Researcher: A tryptophan stands out on this face of the target, ribonuclease H from Hirondellea gigas, and a helical minibinder of 76 residues lies across it.

The target sequence is: MERKAPDRKDFEVDDDGNVVVYTDGCCEFNGKHGAKAGVGVYFGPDNPLNLSEPVRGRATNNTAEIQAITYALELIKRAGFSKAVINTDSQFVISCMTSWLSGWKKRGWKKSDGSPVINKEDLIDLDKASDGLMVKYNHVKAHSGLEGNEMADKLAKAGSKGYDAGVTD

The starting binder is: EEDAEELEASLISELEKQDLDEAEQFLDPMKEQIKEDFKNAEFDPKSVKDIIASARIFRKLVILYEARKAAEEKNQ

Backbone model:
């Protein structure tokens, strides 16, 4: 028997036709030796596409936030949707994708001192995952009691328990 | 203007949440984006307001970053 595809009813869709998703990244001991990071993607109760995974690569908060959104966009495309609103508590990723991306592309993904933009490869992957989608970002306050963000946080924390610094793919 | 206040609050919260190395990740691109916007400005009232708002936010973030950096050096 083949696995049941997610039902379109399993997704929250806003008045503009955007699939509503909550993403979160977490990192224990961020910026320190032994850091562990995970990603969470939450579409709604009992959605089979809800996701909890360890970060691949460097364990930082920003890496986790970027990868969480990349997973969400890939899942939304596989589910056959073309419009999404991403609820994230990461102003960093929102600024990357809504303000800084075009400038980085023009400058060859270089910082002002000529060194590569930090998180360049993960941000390129996120940009590619955005291809073919109309993506909107909504900033949510962390730990504000909003159910969707809290569920994504729980998934991210669970995902970080599987983190292995040697896994890159 | 109310969007600028929300963006400012969000970026301040982000700066306080991240370690120093991560905070640098968004100061450089903010500075470069402001330079580019100023270079390409059409100088209509809305564009000028947006550039000024971005510059005010950036300056405040730099001040907060430098204060945090100084406090961490003092605690070593």
């Amino acid at each position: 028997m083949e696995r049941k595809a997610p039902d379109r009813k399993d997704f929250e869709v806003d008045d503009d036709g955007n699939v509503v998703v909550y993403t979160d990244g977490c990192c224990e001991f961020n910026g320190k030796h032994g850091a562990k990071a995970g990603v969470g993607v939450y579409f709604g109760p009992d959605n089979p596409l809800n996701l909890s995974e360890p970060v691949r690569g460097r364990a930082t908060n920003n890496t986790a936030e970027i990868q969480a959104i990349t997973y969400a966009l890939e899942l939304i495309k596989r589910a056959g949707f073309s419009k999404a609103v991403i609820n994230t508590d990461s102003q960093f990723v929102i600024s990357c994708m809504t303000s800084w991306l075009s400038g980085w592309k023009k400058r060859g993904w270089k910082k002002s001192d000529g060194s590569p933009v930090i998180n360049k490869e993960d941000l390129i992957d996120l940009d590619k995952a955005s291809d073919g989608l109309m993506v909107k970002y909504n900033h949510v306050k962390a730990h504000s009691g909003l159910e969707g963000n809290e569920m994504a946080d729980k998934l991210a924390k669970a995902g970080s328990k599987g983190y292995d610094a040697g896994v890159t793919d | 203007e109310e969007d600028a206040e929300e963006l400012e609050a969000s970026l301040i919260s982000e700066l306080e949440k991240q370690d120093l190395d991560e905070a640098e990740q968004f100061l450089d691109p903010m500075k470069e984006q402001i330079k580019e916007d100023f270079k390409n400005a059409e100088f209509d009232p809305k564009s000028v307001k947006d550039i000024i708002a971005s510059a005010r936010i950036f300056r405040k973030l730099v001040i907060l970053y430098e204060a945090r950096k100084a406090a961490e050096e003092k605690n070593q």

How do the two fit together?

Modeller: Every structure and outcome here is a computed prediction, with no experimental measurement behind it. Your tryptophan is target Trp100, which forms a hydrophobic patch with Phe92 and Trp104. The binder's second helix covers that patch, and its first helix runs past target Gln91. Polar target residues, including Asn62 and Ser112, lie around the edges. Each step mutates the binder and is compared with the reference, the best design so far.

Researcher: What does F26M do, in the second helix?

Modeller: The predicted effect is positive, and Met26 is carried forward. Like the phenylalanine, it rests against target Phe92 and Trp100. A flexible hydrophobic chain may fit between those rings more easily than another rigid ring does. Nearby, binder Glu32 gains contact with target Arg107, while binder Gln33 leaves Trp100.

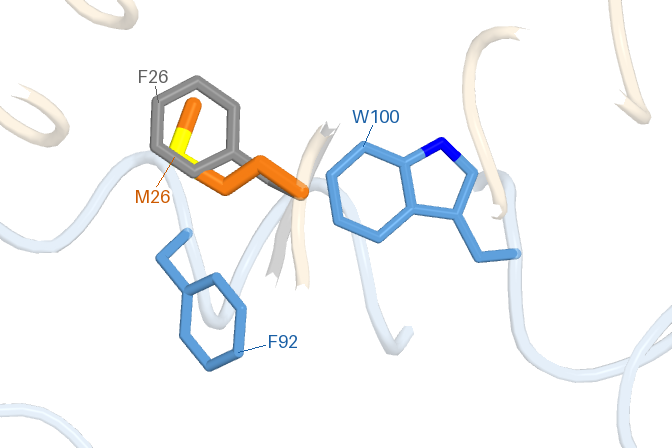
Binder mutation F26M beside target Phe92 and Trp100, with the old side chain gray, the new one orange and target residues blue. The close-ups each come from a single predicted structure, whose polar contacts are dashed; only those that persist from model to model count as bonds in the text.

Researcher: How about L7N+D21I+D28E?

Modeller: The predicted effect is strongly negative, so the reference stays. In the reference, binder Leu7 lies against target Gln91, binder Asp21 grazes target Arg58 and Ile118, and binder Asp28 hydrogen-bonds to target Ser112. The variant cannot be placed reliably on the target, so I can neither describe new contacts nor single out a mutation.

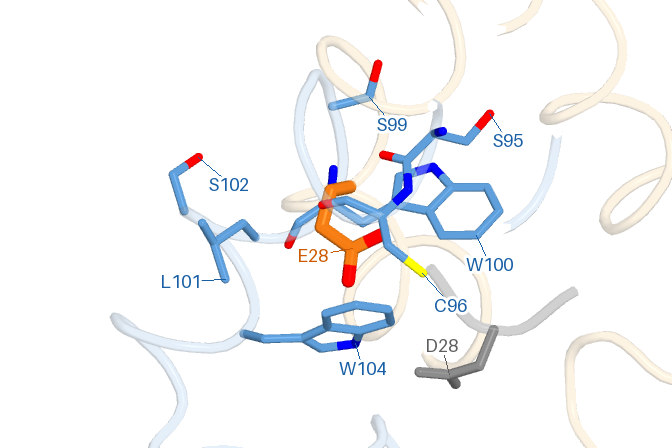
D28E, with the variant overlaid on the earlier design's pose, shown with target residues including Ser99, Trp100 and Trp104.

Researcher: And D28E alone?

Modeller: It has a negative predicted effect and is dropped. Glu28 keeps the hydrogen bonds to the backbone and side chain of target Ser112, but loses the aspartate's contact with target Lys111. Binder Glu32 also leaves target Arg107. The charge is unchanged, so the extra length probably fits this loop less well.

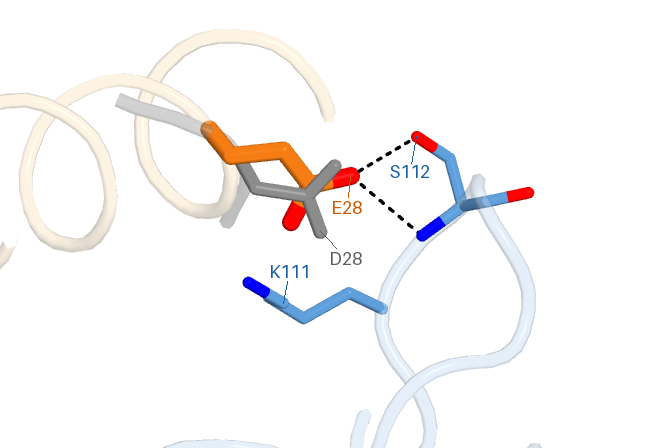
D28E beside target Lys111 and Ser112.

Researcher: What happens with P29A, within the second helix?

Modeller: The predicted effect is positive and large, and this becomes the reference. Ala29 touches target Trp100 and Trp104, just as the proline did. Proline lacks the backbone NH that a helix uses for hydrogen bonding, so alanine may let the helix settle better while staying small beside the rings. The neighbours do shift: binder Gln25 gains target Trp104 and Lys111, and binder Glu22 trades target Thr60 for Ile118.

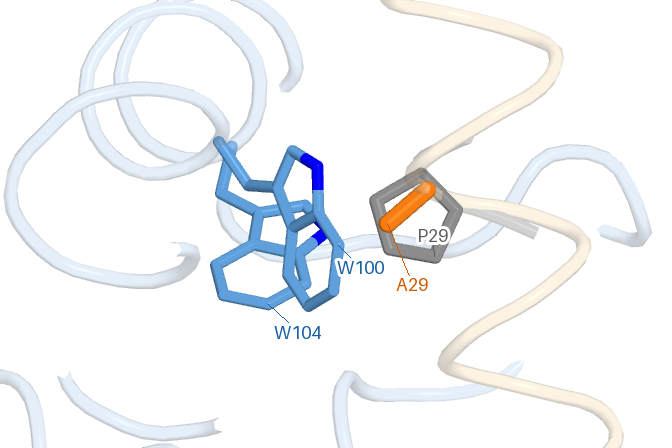
P29A beside target Trp100 and Trp104.

Researcher: What about E14I+D21F+Q25V?

Modeller: That set is discarded, with a strongly negative predicted effect. Binder Glu14 normally hydrogen-bonds to the backbone of target Gln91 and Phe92, and binder Gln25 to that of target Ile118, which binder Asp21 only brushes. Isoleucine and valine side chains cannot make such bonds, a plausible reason for the loss. But the variant has no dependable placement, and the phenylalanine could also contribute.

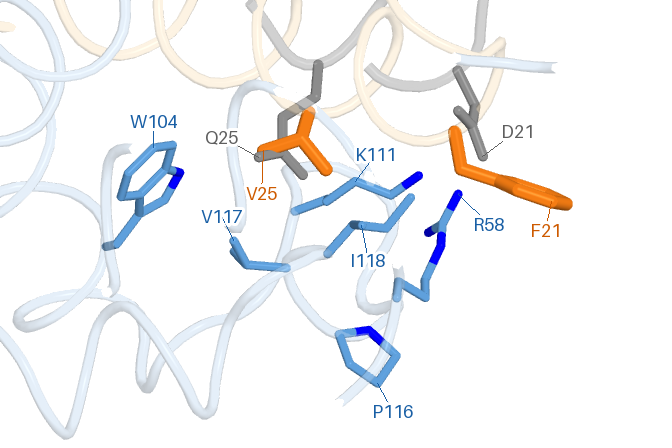
Q25V and D21F with target Arg58, Trp104, Lys111, Val117 and Ile118.

Researcher: How does E22R+E32D fare?

Modeller: Its predicted effect is negative by a wide margin, and neither mutation is kept. Arg22 still touches target Ile118, but it reverses a charge near target Arg58, which may repel it. The shorter Asp32 only skims target Arg107, where the glutamate made proper contact. Farther off, binder Glu14 loses its bonds to the backbone of target Gln91 and Phe92. Either mutation could be responsible.

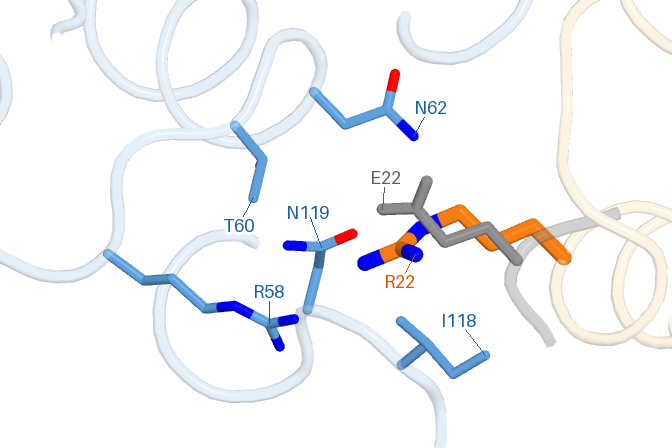
E22R with target Arg58, Thr60, Asn62, Ile118 and Asn119.

Researcher: Take M26Q+A29Q+E32P, all in the second helix.

Modeller: The predicted effect is negative, leaving the reference as it is. Gln26 touches target Phe92 and Trp100, and Gln29 touches target Trp100 and Trp104, so the patch stays covered, though now by polar amides that may be costly to bury. Pro32 gives up the contact with target Arg107 and could distort the helix. These possible causes cannot be separated here.

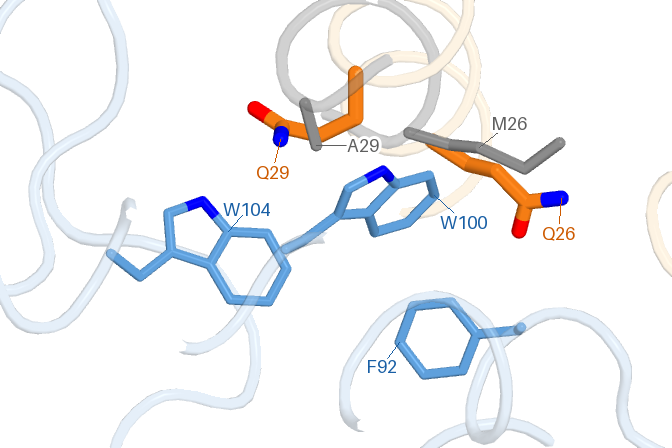
A29Q and M26Q beside target Phe92, Trp100 and Trp104.

Researcher: And D21S, near the start of that helix?

Modeller: The predicted effect is neutral, so Asp21 stays. Aspartate and serine both make only glancing contact with target Ile118, which suggests that the position contributes little in this reference.

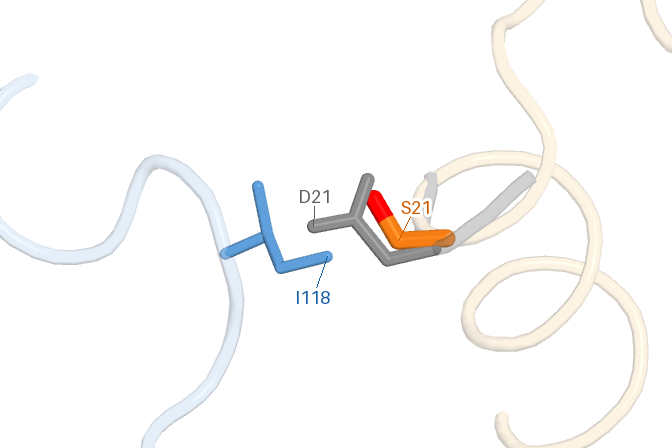
D21S near target Ile118.

Researcher: What comes of L11F+Q18M, in the first helix and the loop after it?

Modeller: A positive predicted effect, and both join the reference. Phe11 keeps the leucine's contact with target Gln91 and also reaches Trp100. Met18 settles against target Phe92, which the glutamine hardly reached. Both put more nonpolar surface on the aromatic patch, which probably helps, though I cannot divide the credit. Binder Asp21 also gains a salt bridge to target Arg58, and binder Glu22 returns from target Ile118 to hydrogen-bond with Thr60.

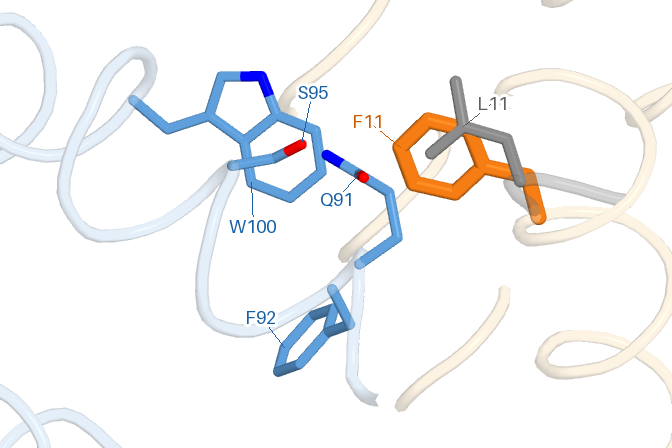
L11F with target Gln91, Phe92, Ser95 and Trp100.

Researcher: What does E6P+M26A+D28S give?

Modeller: The predicted effect is heavily negative, and the set is rejected. Ala26 still touches target Phe92 and Trp100, but with far less side chain than methionine. Ser28 loses the aspartate's hydrogen bonds to target Ser112, and binder Phe11 slips off Trp100. Binder position 6 has no lasting contact before or after, although proline may disturb the first helix. Any of the three could contribute.

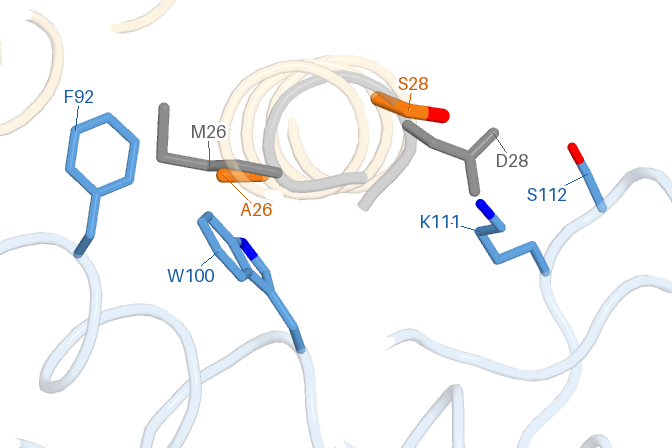
M26A and D28S with target Phe92, Trp100, Lys111 and Ser112.

Researcher: How about D3T+S10A+E14D?

Modeller: Together they have a positive predicted effect and form the new reference. Ala10 keeps the serine's contact with target Gln91 and adds His139. Asp14 preserves the hydrogen bonds to the backbone of target Gln91 and Phe92, and now also rests against Phe92. Binder position 3 stays clear of the target. The shorter acid and the helix-friendly alanine may seat the first helix more closely, which would fit binder Phe11 reaching target Ser95 and binder Lys17 reaching target Asn61. No mutation is isolated, however.

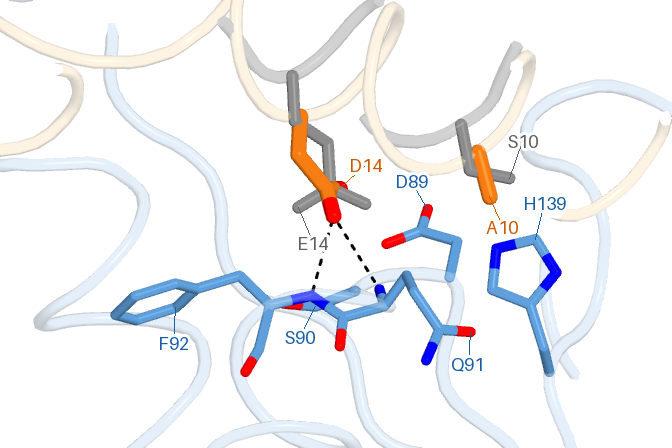
E14D and S10A with target Asp89, Ser90, Gln91, Phe92 and His139.

Researcher: And D19P+D50S+S54K?

Modeller: The predicted effect is neutral, and none is adopted. Binder Asp19, in the loop between the first two helices, hydrogen-bonds to target Asn30 and the Gly31 backbone and forms a salt bridge with Arg58. Pro19 gives those up and leans on target Thr60. Binder Glu22 picks up a salt bridge to Arg58, which may compensate. Binder positions 50 and 54, in the third helix, stay away from the target.

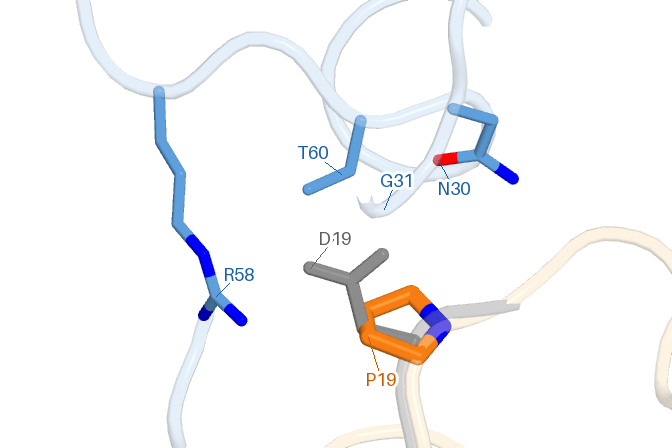
D19P with target Asn30, Gly31, Arg58 and Thr60.

Researcher: What about E32L?

Modeller: Here too the predicted effect is neutral, so the reference keeps Glu32. The glutamate currently lies against target Ser112, whereas leucine lies against target Arg107. This rim position apparently does not need its charge.

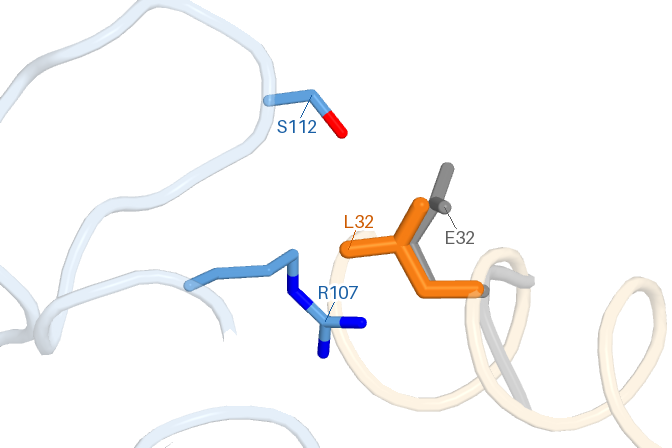
E32L near target Arg107 and Ser112.

Researcher: How does L7K+D14N+D21P turn out?

Modeller: Its predicted effect is negative, and it is set aside. Lys7 touches target Gln91 as leucine did. Asn14 still bonds to the backbone of target Gln91 and Phe92 and adds Asp89, but no longer nestles against the first two. Pro21 loses the salt bridge to target Arg58 and most contact with Ile118. Removing two acids and adding a lysine may suit this site poorly, but the individual effects are unknown.

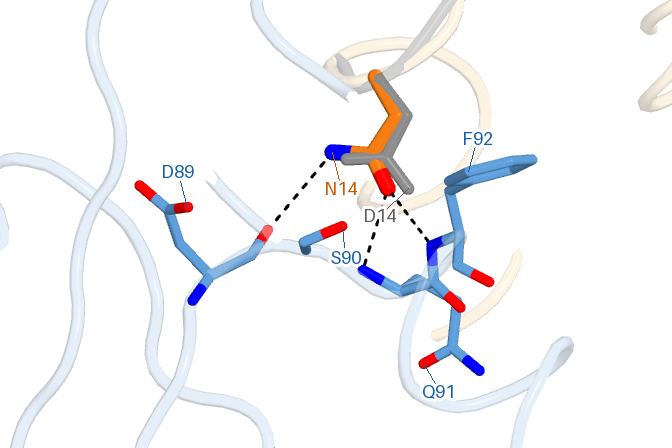
D14N with target Asp89, Ser90, Gln91 and Phe92.

Researcher: And K39A, farther along the second helix?

Modeller: The reference is unchanged, since the predicted effect is neutral. Neither lysine nor alanine makes a persistent contact with the target there.

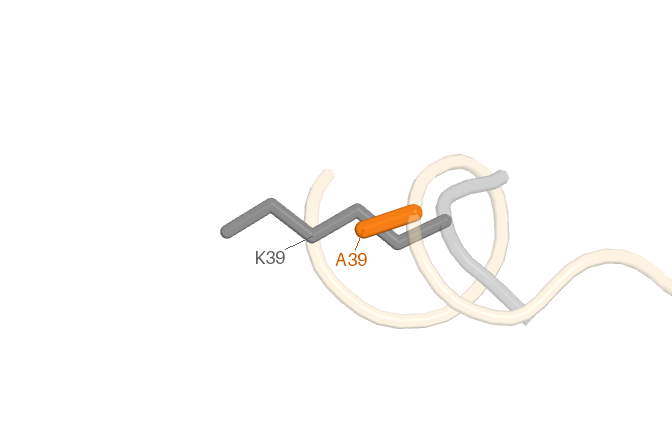
K39A, with no target residue close enough to draw.

Researcher: What does D19P do by itself?

Modeller: Its predicted effect is again neutral, and Asp19 remains. Proline exchanges the polar links to target Asn30, Gly31 and Arg58 for contact with Thr60. Binder Glu22 once more pairs with Arg58 and hydrogen-bonds to target Asn62. The repeat suggests that a neighbouring acid can stand in for Asp19.

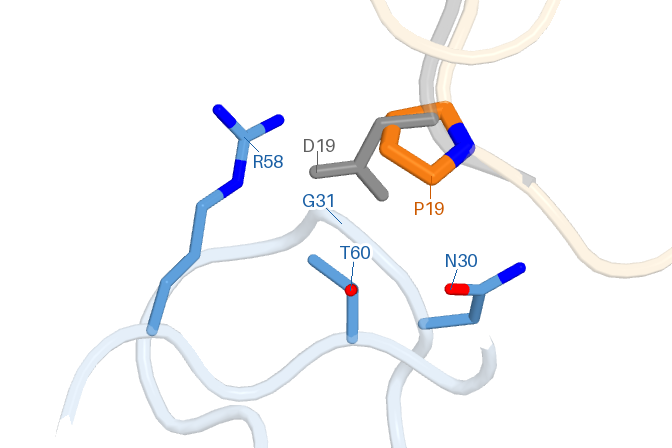
D19P alone, with target Asn30, Gly31, Arg58 and Thr60.

Researcher: And E2S, at the binder's N-terminus?

Modeller: It is neutral in predicted effect and is not kept. Glu2 hydrogen-bonds to target His139, while serine makes no regular contact. A bond from a presumably mobile chain end seems to count for little.

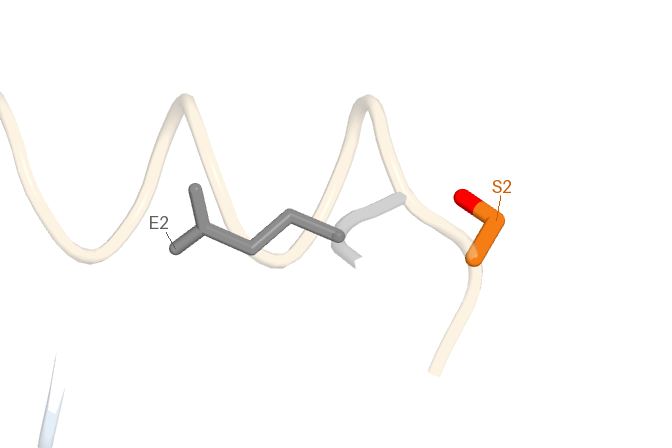
E2S, with the old binder overlaid on the new pose and no target residue near enough to draw.

Researcher: Which design comes out best overall?

Modeller: The one carrying D3T+S10A+L11F+E14D+Q18M+F26M+P29A. Its predicted binding is far better than the starting binder's, and its interface is modelled with confidence.

Its sequence is: EETAEELEAAFISDLEKMDLDEAEQMLDAMKEQIKEDFKNAEFDPKSVKDIIASARIFRKLVILYEARKAAEEKNQ

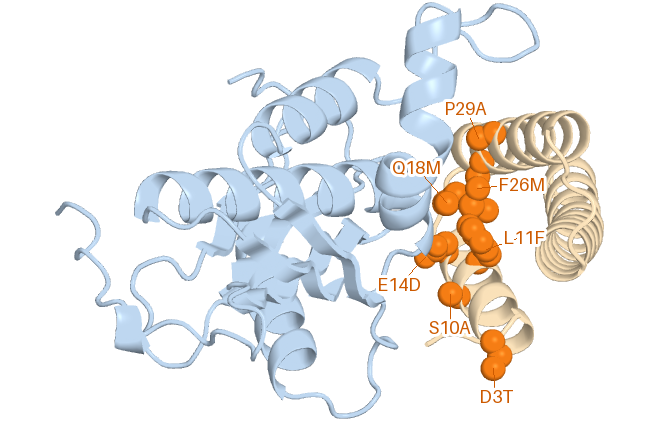
The whole final complex, with the target pale blue, the binder pale orange and the side chains that differ from the start as orange spheres.

Researcher: So what does this target want from a binder?

Modeller: The predictions favor nonpolar cover for target Phe92, Trp100 and Trp104. On the binder, that means a flexible methionine at 26 and a small, helix-friendly alanine at 29, the two gains shown by single mutations. Phe11 and Met18, favored as a pair, extend that cover, and Ala10 fits beside target Gln91 and His139.

Around the patch, they favor polar side chains of the right reach. Binder Asp14 bonds to the backbone of target Gln91 and Phe92, binder Gln25 to that of target Ile118, and binder Asp28 to target Ser112. Acids among binder positions 19, 21 and 22 suit target Arg58, although Asp19 itself is replaceable. Binder positions 2, 32 and 39 tolerate the single changes tried.

The predictions argue against proline at 29 and the longer glutamate at 28. Less certainly, because these came in combinations, they disfavor polar residues at 26 and 29, alanine at 26, serine at 28, arginine at 22, and hydrophobic residues at 14 and 25.